Engineer: Which surface of the target does the binder cover?

Analyst: A helix face, the neighbouring strand and nearby loops on a DUF2960 domain-containing protein from Photobacterium damselae. The binder is a nanobody. All outcomes here are predicted from models of the complex, and neither they nor the structures are measured.

Engineer: Numbering runs sequentially along each chain, and edits are always on the binder.

The target is: MAQFQFFYKPDTLRKEITYLDPANEDFAQLKEQLLDRGYVASPYQIHAETESDALIKFRLVHKEYK

The starting nanobody is: QVQLQESGGGLVQAGGSLRLSCAAAGRTSSLESVGWFRQAPGKEREFVGTMLLDNDFTYYADSVKGRFIISRDNAKNTVYLQMNSLKPEDTAVYYCAASDTPAFPGLNWDYWGQGTQVTVSS

Predicted complex (target, then binder):
Amino acid sequence: MAQFQFFYKPDTLRKEITYLDPANEDFAQLKEQLLDRGYVASPYQIHAETESDALIKFRLVHKEYK
Amino acid sequence: QVQLQESGGGLVQAGGSLRLSCAAAGRTSSLESVGWFRQAPGKEREFVGTMLLDNDFTYYADSVKGRFIISRDNAKNTVYLQMNSLKPEDTAVYYCAASDTPAFPGLNWDYWGQGTQVTVSS
């Protein structure tokens, strides 16, 4: 079971999402790269066994990204 | 829609250097990151490093920091992995990977090459 911190771009015609492992020692550094590109952190931390399951769970809670 | 082709692998003595290339073809304008991974026999695939293409930000696994350098050709869709001070432990099949989003260790890589063998002898 892994944790996924999702990030999304709220202000484009395309819904763009990505994620980081919040347990990564360099999480803050990597997060800053995403924030600099207009991504915002999702308020939901997702727990899943795989990336595919994590994406499914994330999309269920964030049907309309901004 | 993106095809990746690694090249430059081979046999090299410990302490030596080798440069791998990753050529990208297809719908490459949407790519935001290119990364390198490796897999030794009987081991799980291991993250090596990544480059974000819009600002050339690089990030490396601790095991290769200071020895490996990711760079790219400004005129071509080619990313390089310069491997210096090679050790027998670096022996693996090396894969390049790419993503339409900023991508980092572990997960979230959409496109993969076929791999190139690097063997470091003592």

Each step modifies the best design so far and is compared with it. What does L52N+T101I do?

Analyst: The modelled interface deteriorates sharply. Binder L52, in CDR2, rests against target Q33 and R37, while T101, in CDR3, only grazes the target. Asparagine may give up useful nonpolar contact, but the variant has no reliable pose to show it. The starting design stays.

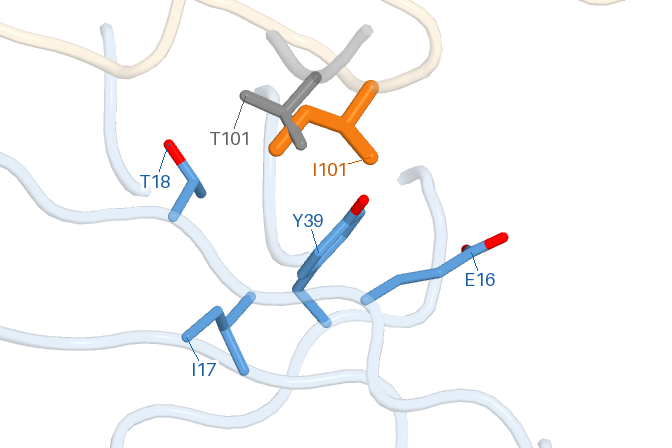
T101I beside target E16, I17, T18 and Y39, with the old side chain gray, the new one orange and target residues blue. Each close-up shows one of several predicted models, with close polar atoms joined by dashes; the discussion ignores those that don't recur across predictions.

Engineer: What about L52D+Y59L?

Analyst: That is predicted to be very damaging. Binder Y59, in CDR2, hydrogen-bonds to target D26 and lies against D26 and L30. Leucine cannot make that side-chain bond, and aspartate puts charge where L52 offers a greasy surface. The new contacts are uncertain, and both edits are dropped.

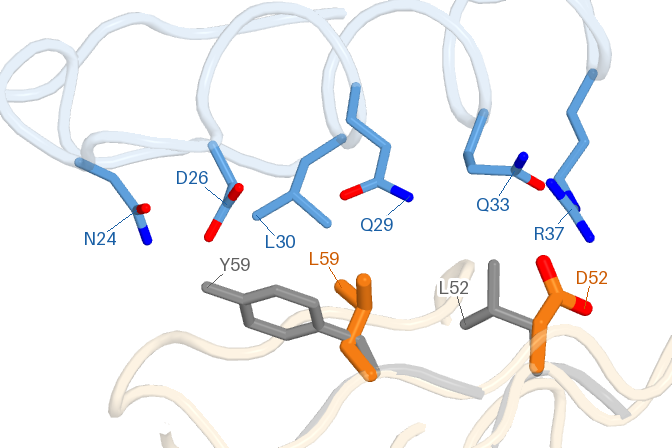
L52D+Y59L, overlaid on the earlier pose, near target D26, L30, Q33 and R37.

Engineer: And D54A+N108H?

Analyst: The modelled interaction gets weaker. Alanine cannot keep the salt bridge from binder D54 to target R37, a plausible cost. Binder N108 bonds to target Y19 through backbone, so histidine's effect is unclear without a dependable pose. Neither is kept.

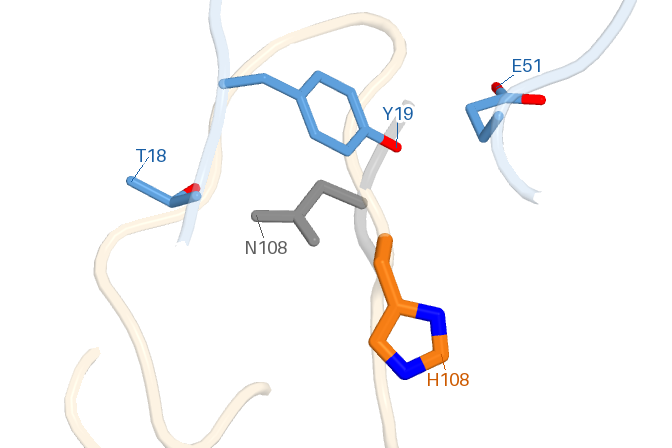
N108H near target T18, Y19 and E51.

Engineer: How does P102W+N108R fare?

Analyst: It is predicted to be harmful, so it is set aside. Binder P102 nestles against target L34 and Y39. Tryptophan may be too bulky there, and arginine adds charge near the strand, though the variant's placement is unresolved.

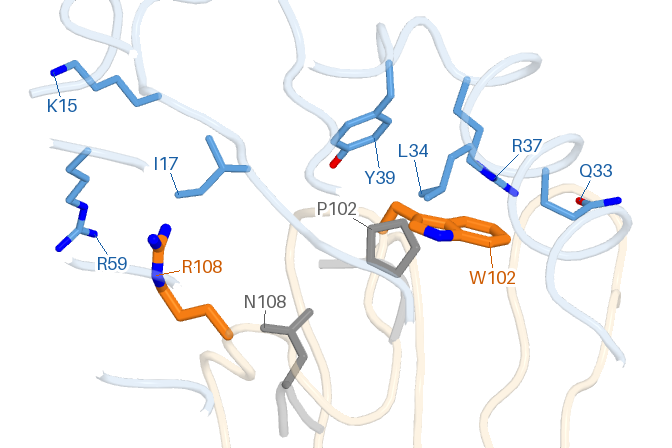
P102W+N108R with target L34, R37, Y39 and R59.

Engineer: What happens with N55I+F104P?

Analyst: The modelled interaction gets much weaker. Binder N55 hydrogen-bonds to target Q33 and R37, and F104 sits on the hydrophobic patch of target L20, L30 and L34. No clear pose emerges, but isoleucine lacks the amide and proline probably covers less of the patch. Both are discarded.

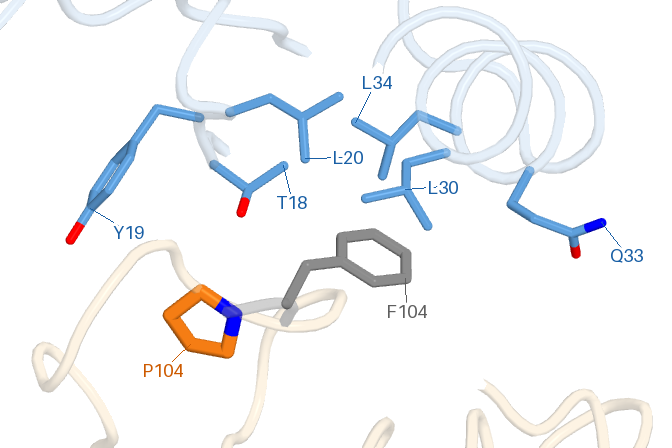
F104P, overlaid on the earlier pose, by target L20, L30 and L34.

Engineer: What comes of Y59N+F104W?

Analyst: The modelled interface deteriorates. Asparagine may not reach target D26 as tyrosine does, and tryptophan may fit the leucine patch poorly. With the pose in doubt these are inferences, and the starting design remains.

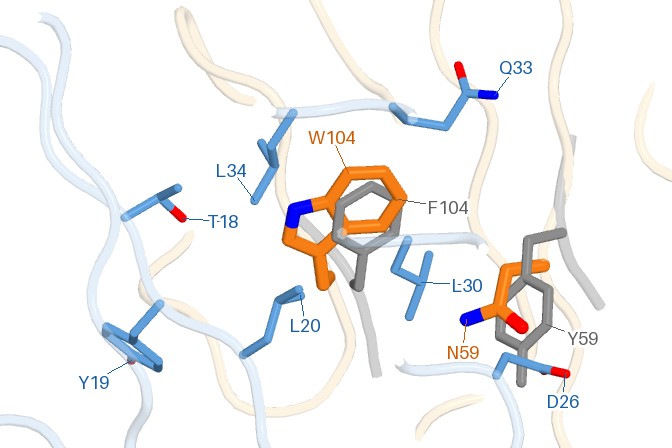
Y59N+F104W near target L20, D26, L30 and L34.

Engineer: And Y59F+L107V?

Analyst: This pair is predicted to be damaging and is dropped. Phenylalanine lacks the hydroxyl that can bond to target D26, and valine shortens binder L107, which leans on target Y19. Either could matter, as the new contacts cannot be established.

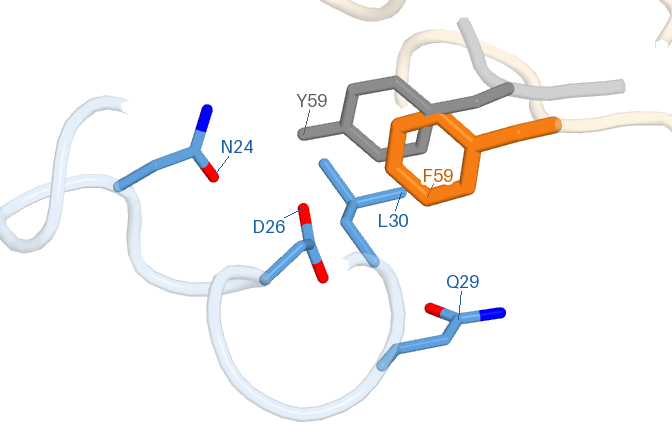
Y59F beside target N24, D26, Q29 and L30.

Engineer: What does D54E+N55Q do?

Analyst: It is predicted to be strongly harmful. Each side chain keeps its functional group but grows by a methylene. The original bonds to target Q33 and R37 may depend on exact reach, although no settled pose confirms this. Neither edit stays.

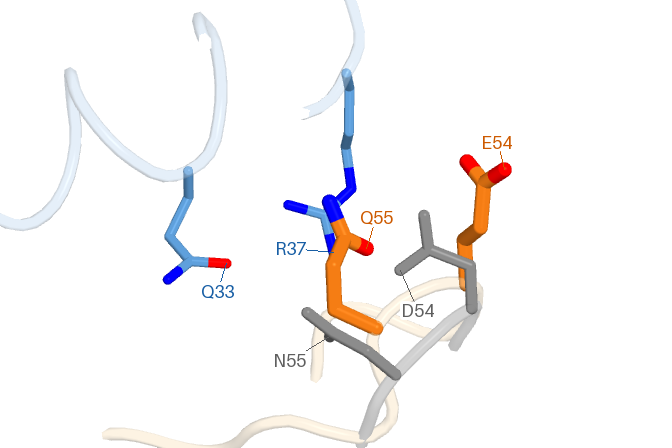
D54E+N55Q, overlaid on the earlier pose, facing target Q33 and R37.

Engineer: How about Y59M+P102G?

Analyst: The modelled interface deteriorates greatly, and the pair is left behind. Methionine lacks tyrosine's ring and hydroxyl for target D26 and L30. Glycine offers no side chain to target L34 and Y39 and may loosen CDR3. Where this variant sits is unclear.

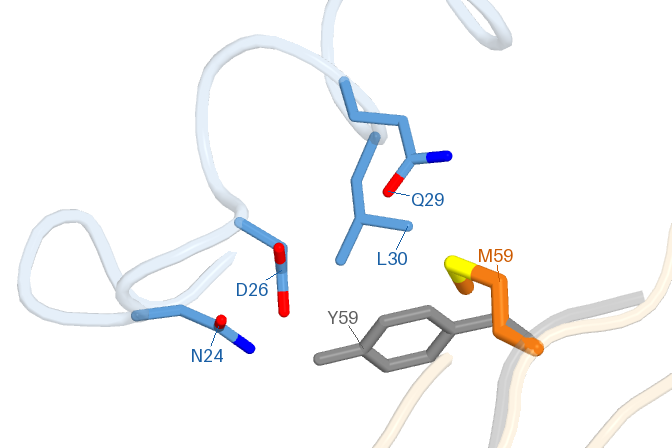
Y59M, overlaid on the earlier pose, near target D26 and L30.

Engineer: And L107P+N108I?

Analyst: The modelled interaction becomes far weaker. Both original CDR3 residues engage target Y19. Proline restricts the backbone and isoleucine branches close to it, so the loop may be distorted, but there is no trustworthy pose to check. Both are dropped.

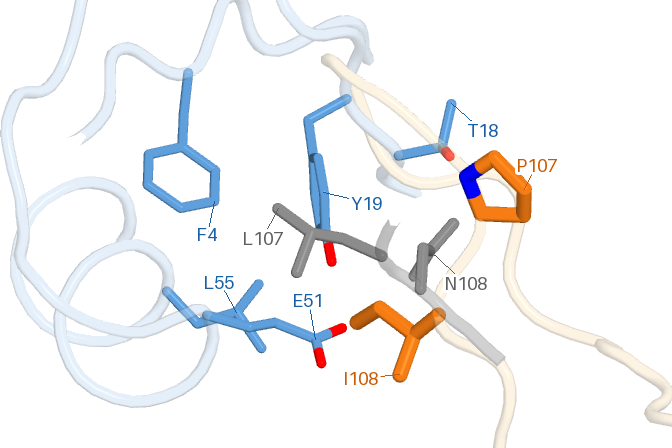
L107P+N108I, overlaid on the earlier pose, near target Y19, E51 and L55.

Engineer: What is the result of N55Q+F104Y?

Analyst: It is predicted to be highly damaging. Glutamine may misplace the amide that meets target Q33 and R37, and tyrosine could push a hydroxyl into the leucine patch. The geometry is uncertain, and neither carries forward.

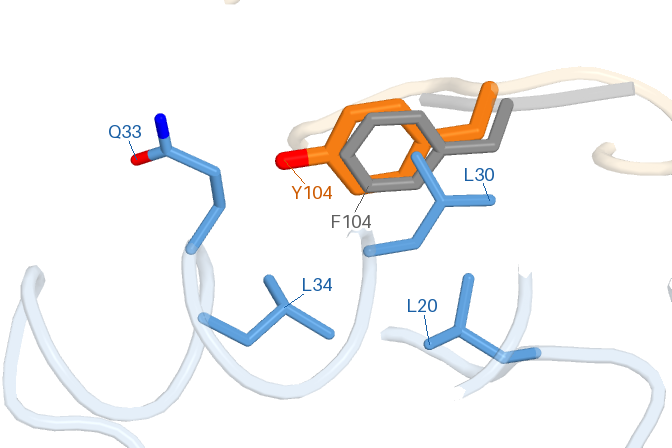
F104Y beside target L20, L30, Q33 and L34.

Engineer: What about F57I+T101L?

Analyst: The modelled interaction weakens, so the start still stands. Binder F57, in CDR2, lies across target Q29, L30 and Q33, which isoleucine may cover less well. Leucine removes the hydroxyl of binder T101. Neither replacement can be placed reliably.

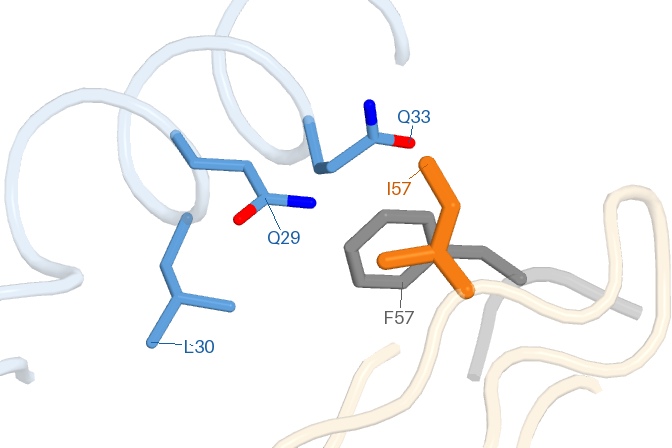
F57I near target Q29, L30 and Q33.

Engineer: And E32D+F57R?

Analyst: A large deterioration appears in the modelled interface. Binder E32, in CDR1, is near the like-charged target E16, and aspartate keeps that charge. Arginine replaces the ring on the helix with a flexible cation, perhaps a poor partner for target L30. The pose is unresolved and the pair is discarded.

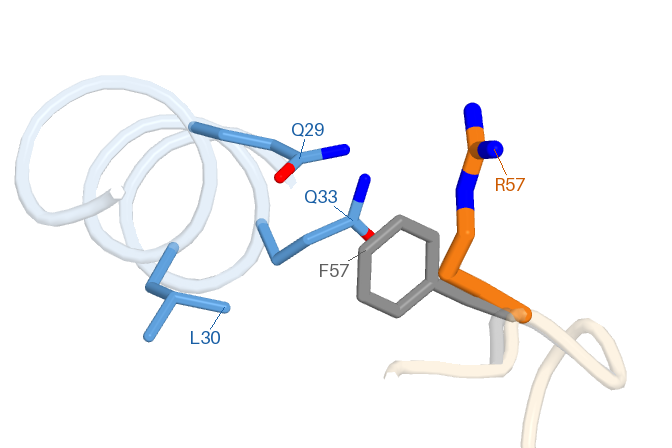
F57R, overlaid on the earlier pose, near target Q29, L30 and Q33.

Engineer: How does N55D+F104R do?

Analyst: It is predicted to be very harmful and is not kept. Aspartate could in principle pair with target R37, but arginine brings charge to the leucine patch, where burying it would be costly. Without a firm pose, the blame cannot be divided.

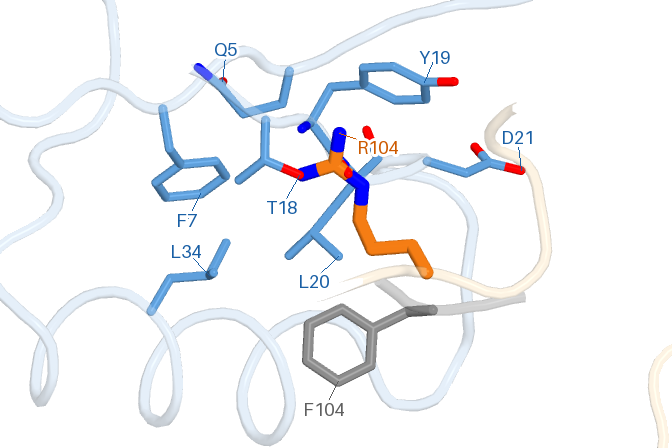
F104R, overlaid on the earlier pose, near target Y19, L20, D21 and L34.

Engineer: What happens with F57I+F104A?

Analyst: The modelled interaction gets much weaker. Both rings touching target L30 disappear, and alanine probably leaves the leucine patch largely uncovered. The new contacts are unknown, and both edits are dropped.

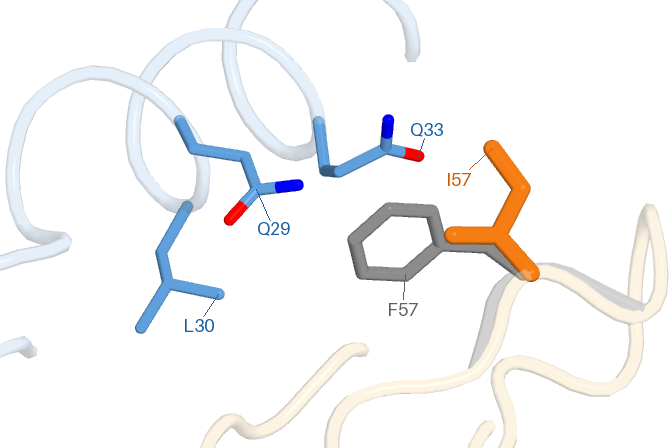
F57I, overlaid on the earlier pose, beside target Q29, L30 and Q33.

Engineer: And F57L+N108S?

Analyst: That is predicted to be severely damaging. Leucine lacks the flat face that F57 presents to the target helix, while serine could in principle keep the backbone bond to target Y19. The poorly defined pose doesn't explain so large a loss. The start is retained.

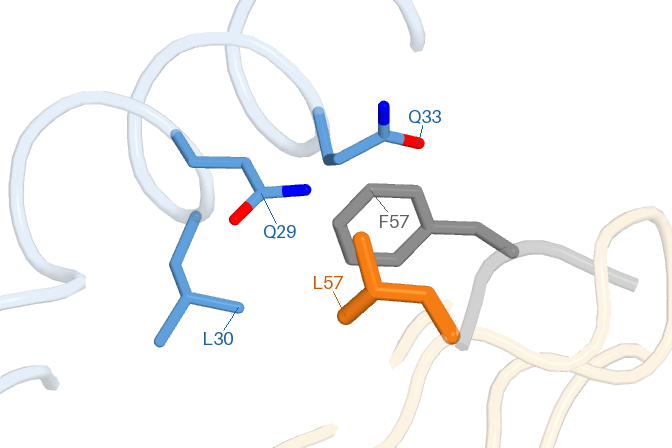
F57L beside target Q29, L30 and Q33.

Engineer: What does P102V+N108L do?

Analyst: It is predicted to be advantageous and becomes the best design so far. Binder V102 keeps proline's contacts with target L34 and Y39 and adds backbone hydrogen bonds to T18 and Y39, plausibly helped by the backbone NH that proline lacks. Binder L108 trades the backbone bond to target Y19 for packing against Y19, E51, S52 and L55.

Elsewhere, binder E32 gains a salt bridge to target K9, and binder T101 meets target E16. Binder L52, F57 and L107 lose contact with target Q33, Q29 and Y19, respectively. Neither edit alone can take the credit.

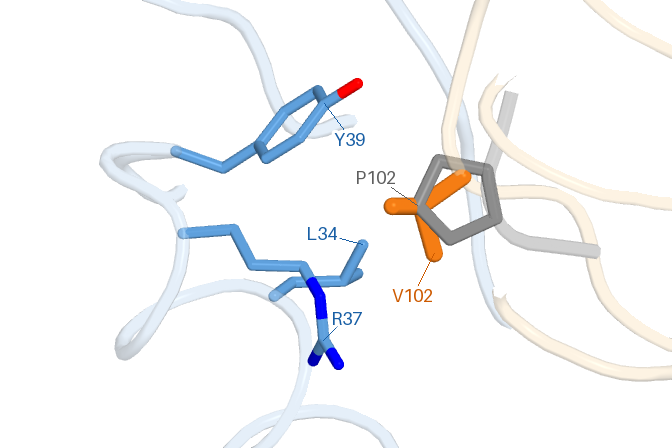
P102V beside target L34, R37 and Y39.

Engineer: And D100R+P105N?

Analyst: The modelled interface improves greatly, and both edits join V102 and L108. Binder P105 only brushes the target, whereas N105 rests on target Y19 and hydrogen-bonds to its backbone, a good use for an amide beside a strand. Binder D100 has no steady contact and R100 just skims target E16, so any benefit there may come from removing negative charge nearby.

Binder T101 leaves target E16 and now hydrogen-bonds to Y39 and the backbone of I17. Binder F57 regains target Q29, while binder L108 lets go of target E51 and S52. The edits' separate contributions are unknown.

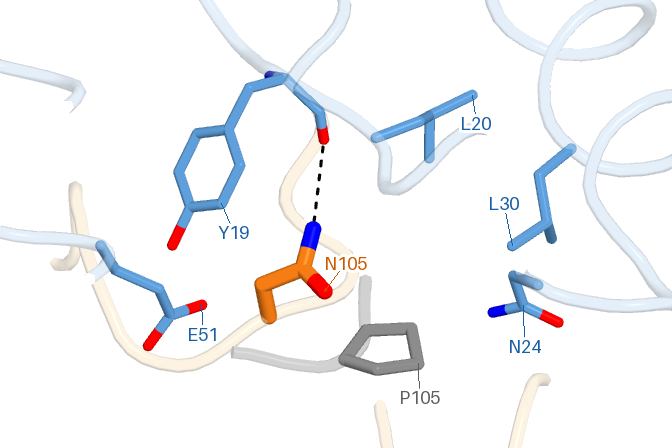
P105N near target Y19, L20, N24, L30 and E51.

Engineer: Which design is best overall?

Analyst: The one carrying D100R+P102V+P105N+N108L. It is predicted to bind far better than the start, though confidence in its interface is only moderate.

Its sequence is: QVQLQESGGGLVQAGGSLRLSCAAAGRTSSLESVGWFRQAPGKEREFVGTMLLDNDFTYYADSVKGRFIISRDNAKNTVYLQMNSLKPEDTAVYYCAASRTVAFNGLLWDYWGQGTQVTVSS

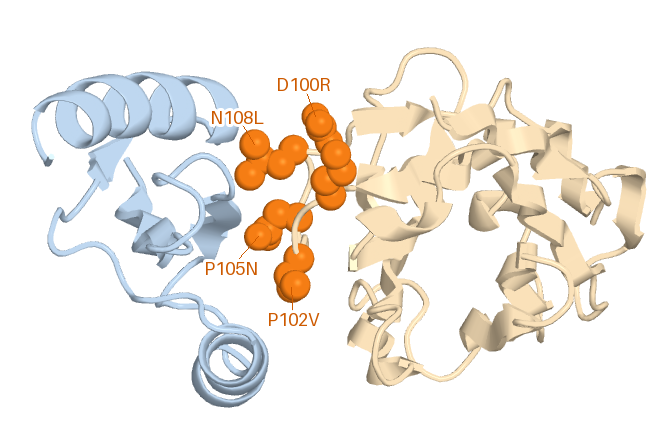
The final complex, with the target pale blue, the binder pale orange and side chains that differ from the start as orange spheres.

Engineer: What does this target want from a binder?

Analyst: On the helix, the predictions favor phenylalanine at binder 104 for target L20, L30 and L34, and aromatic F57 and Y59 around target L30. Target R37 suits the binder's nonpolar L52 and short, polar D54 and N55. At the edges, binder E32 and framework K65 form salt bridges with target K9 and D26.

Along the strand, they favor a CDR3 that combines hydrogen bonding with hydrophobic cover. Binder T101 supplies a hydroxyl, V102 a compact side chain and available backbone, and N105 an amide, while L107 and L108 cover target Y19 and L55.

They disfavor designs that replace those aromatics, lengthen the polar pair at binder 54 and 55, or put charge on the leucine patch. Even a similar side chain is no guarantee, since N108I belongs to a damaging pair and N108L to a helpful one. Because every step pairs its edits, each single-position preference remains an inference.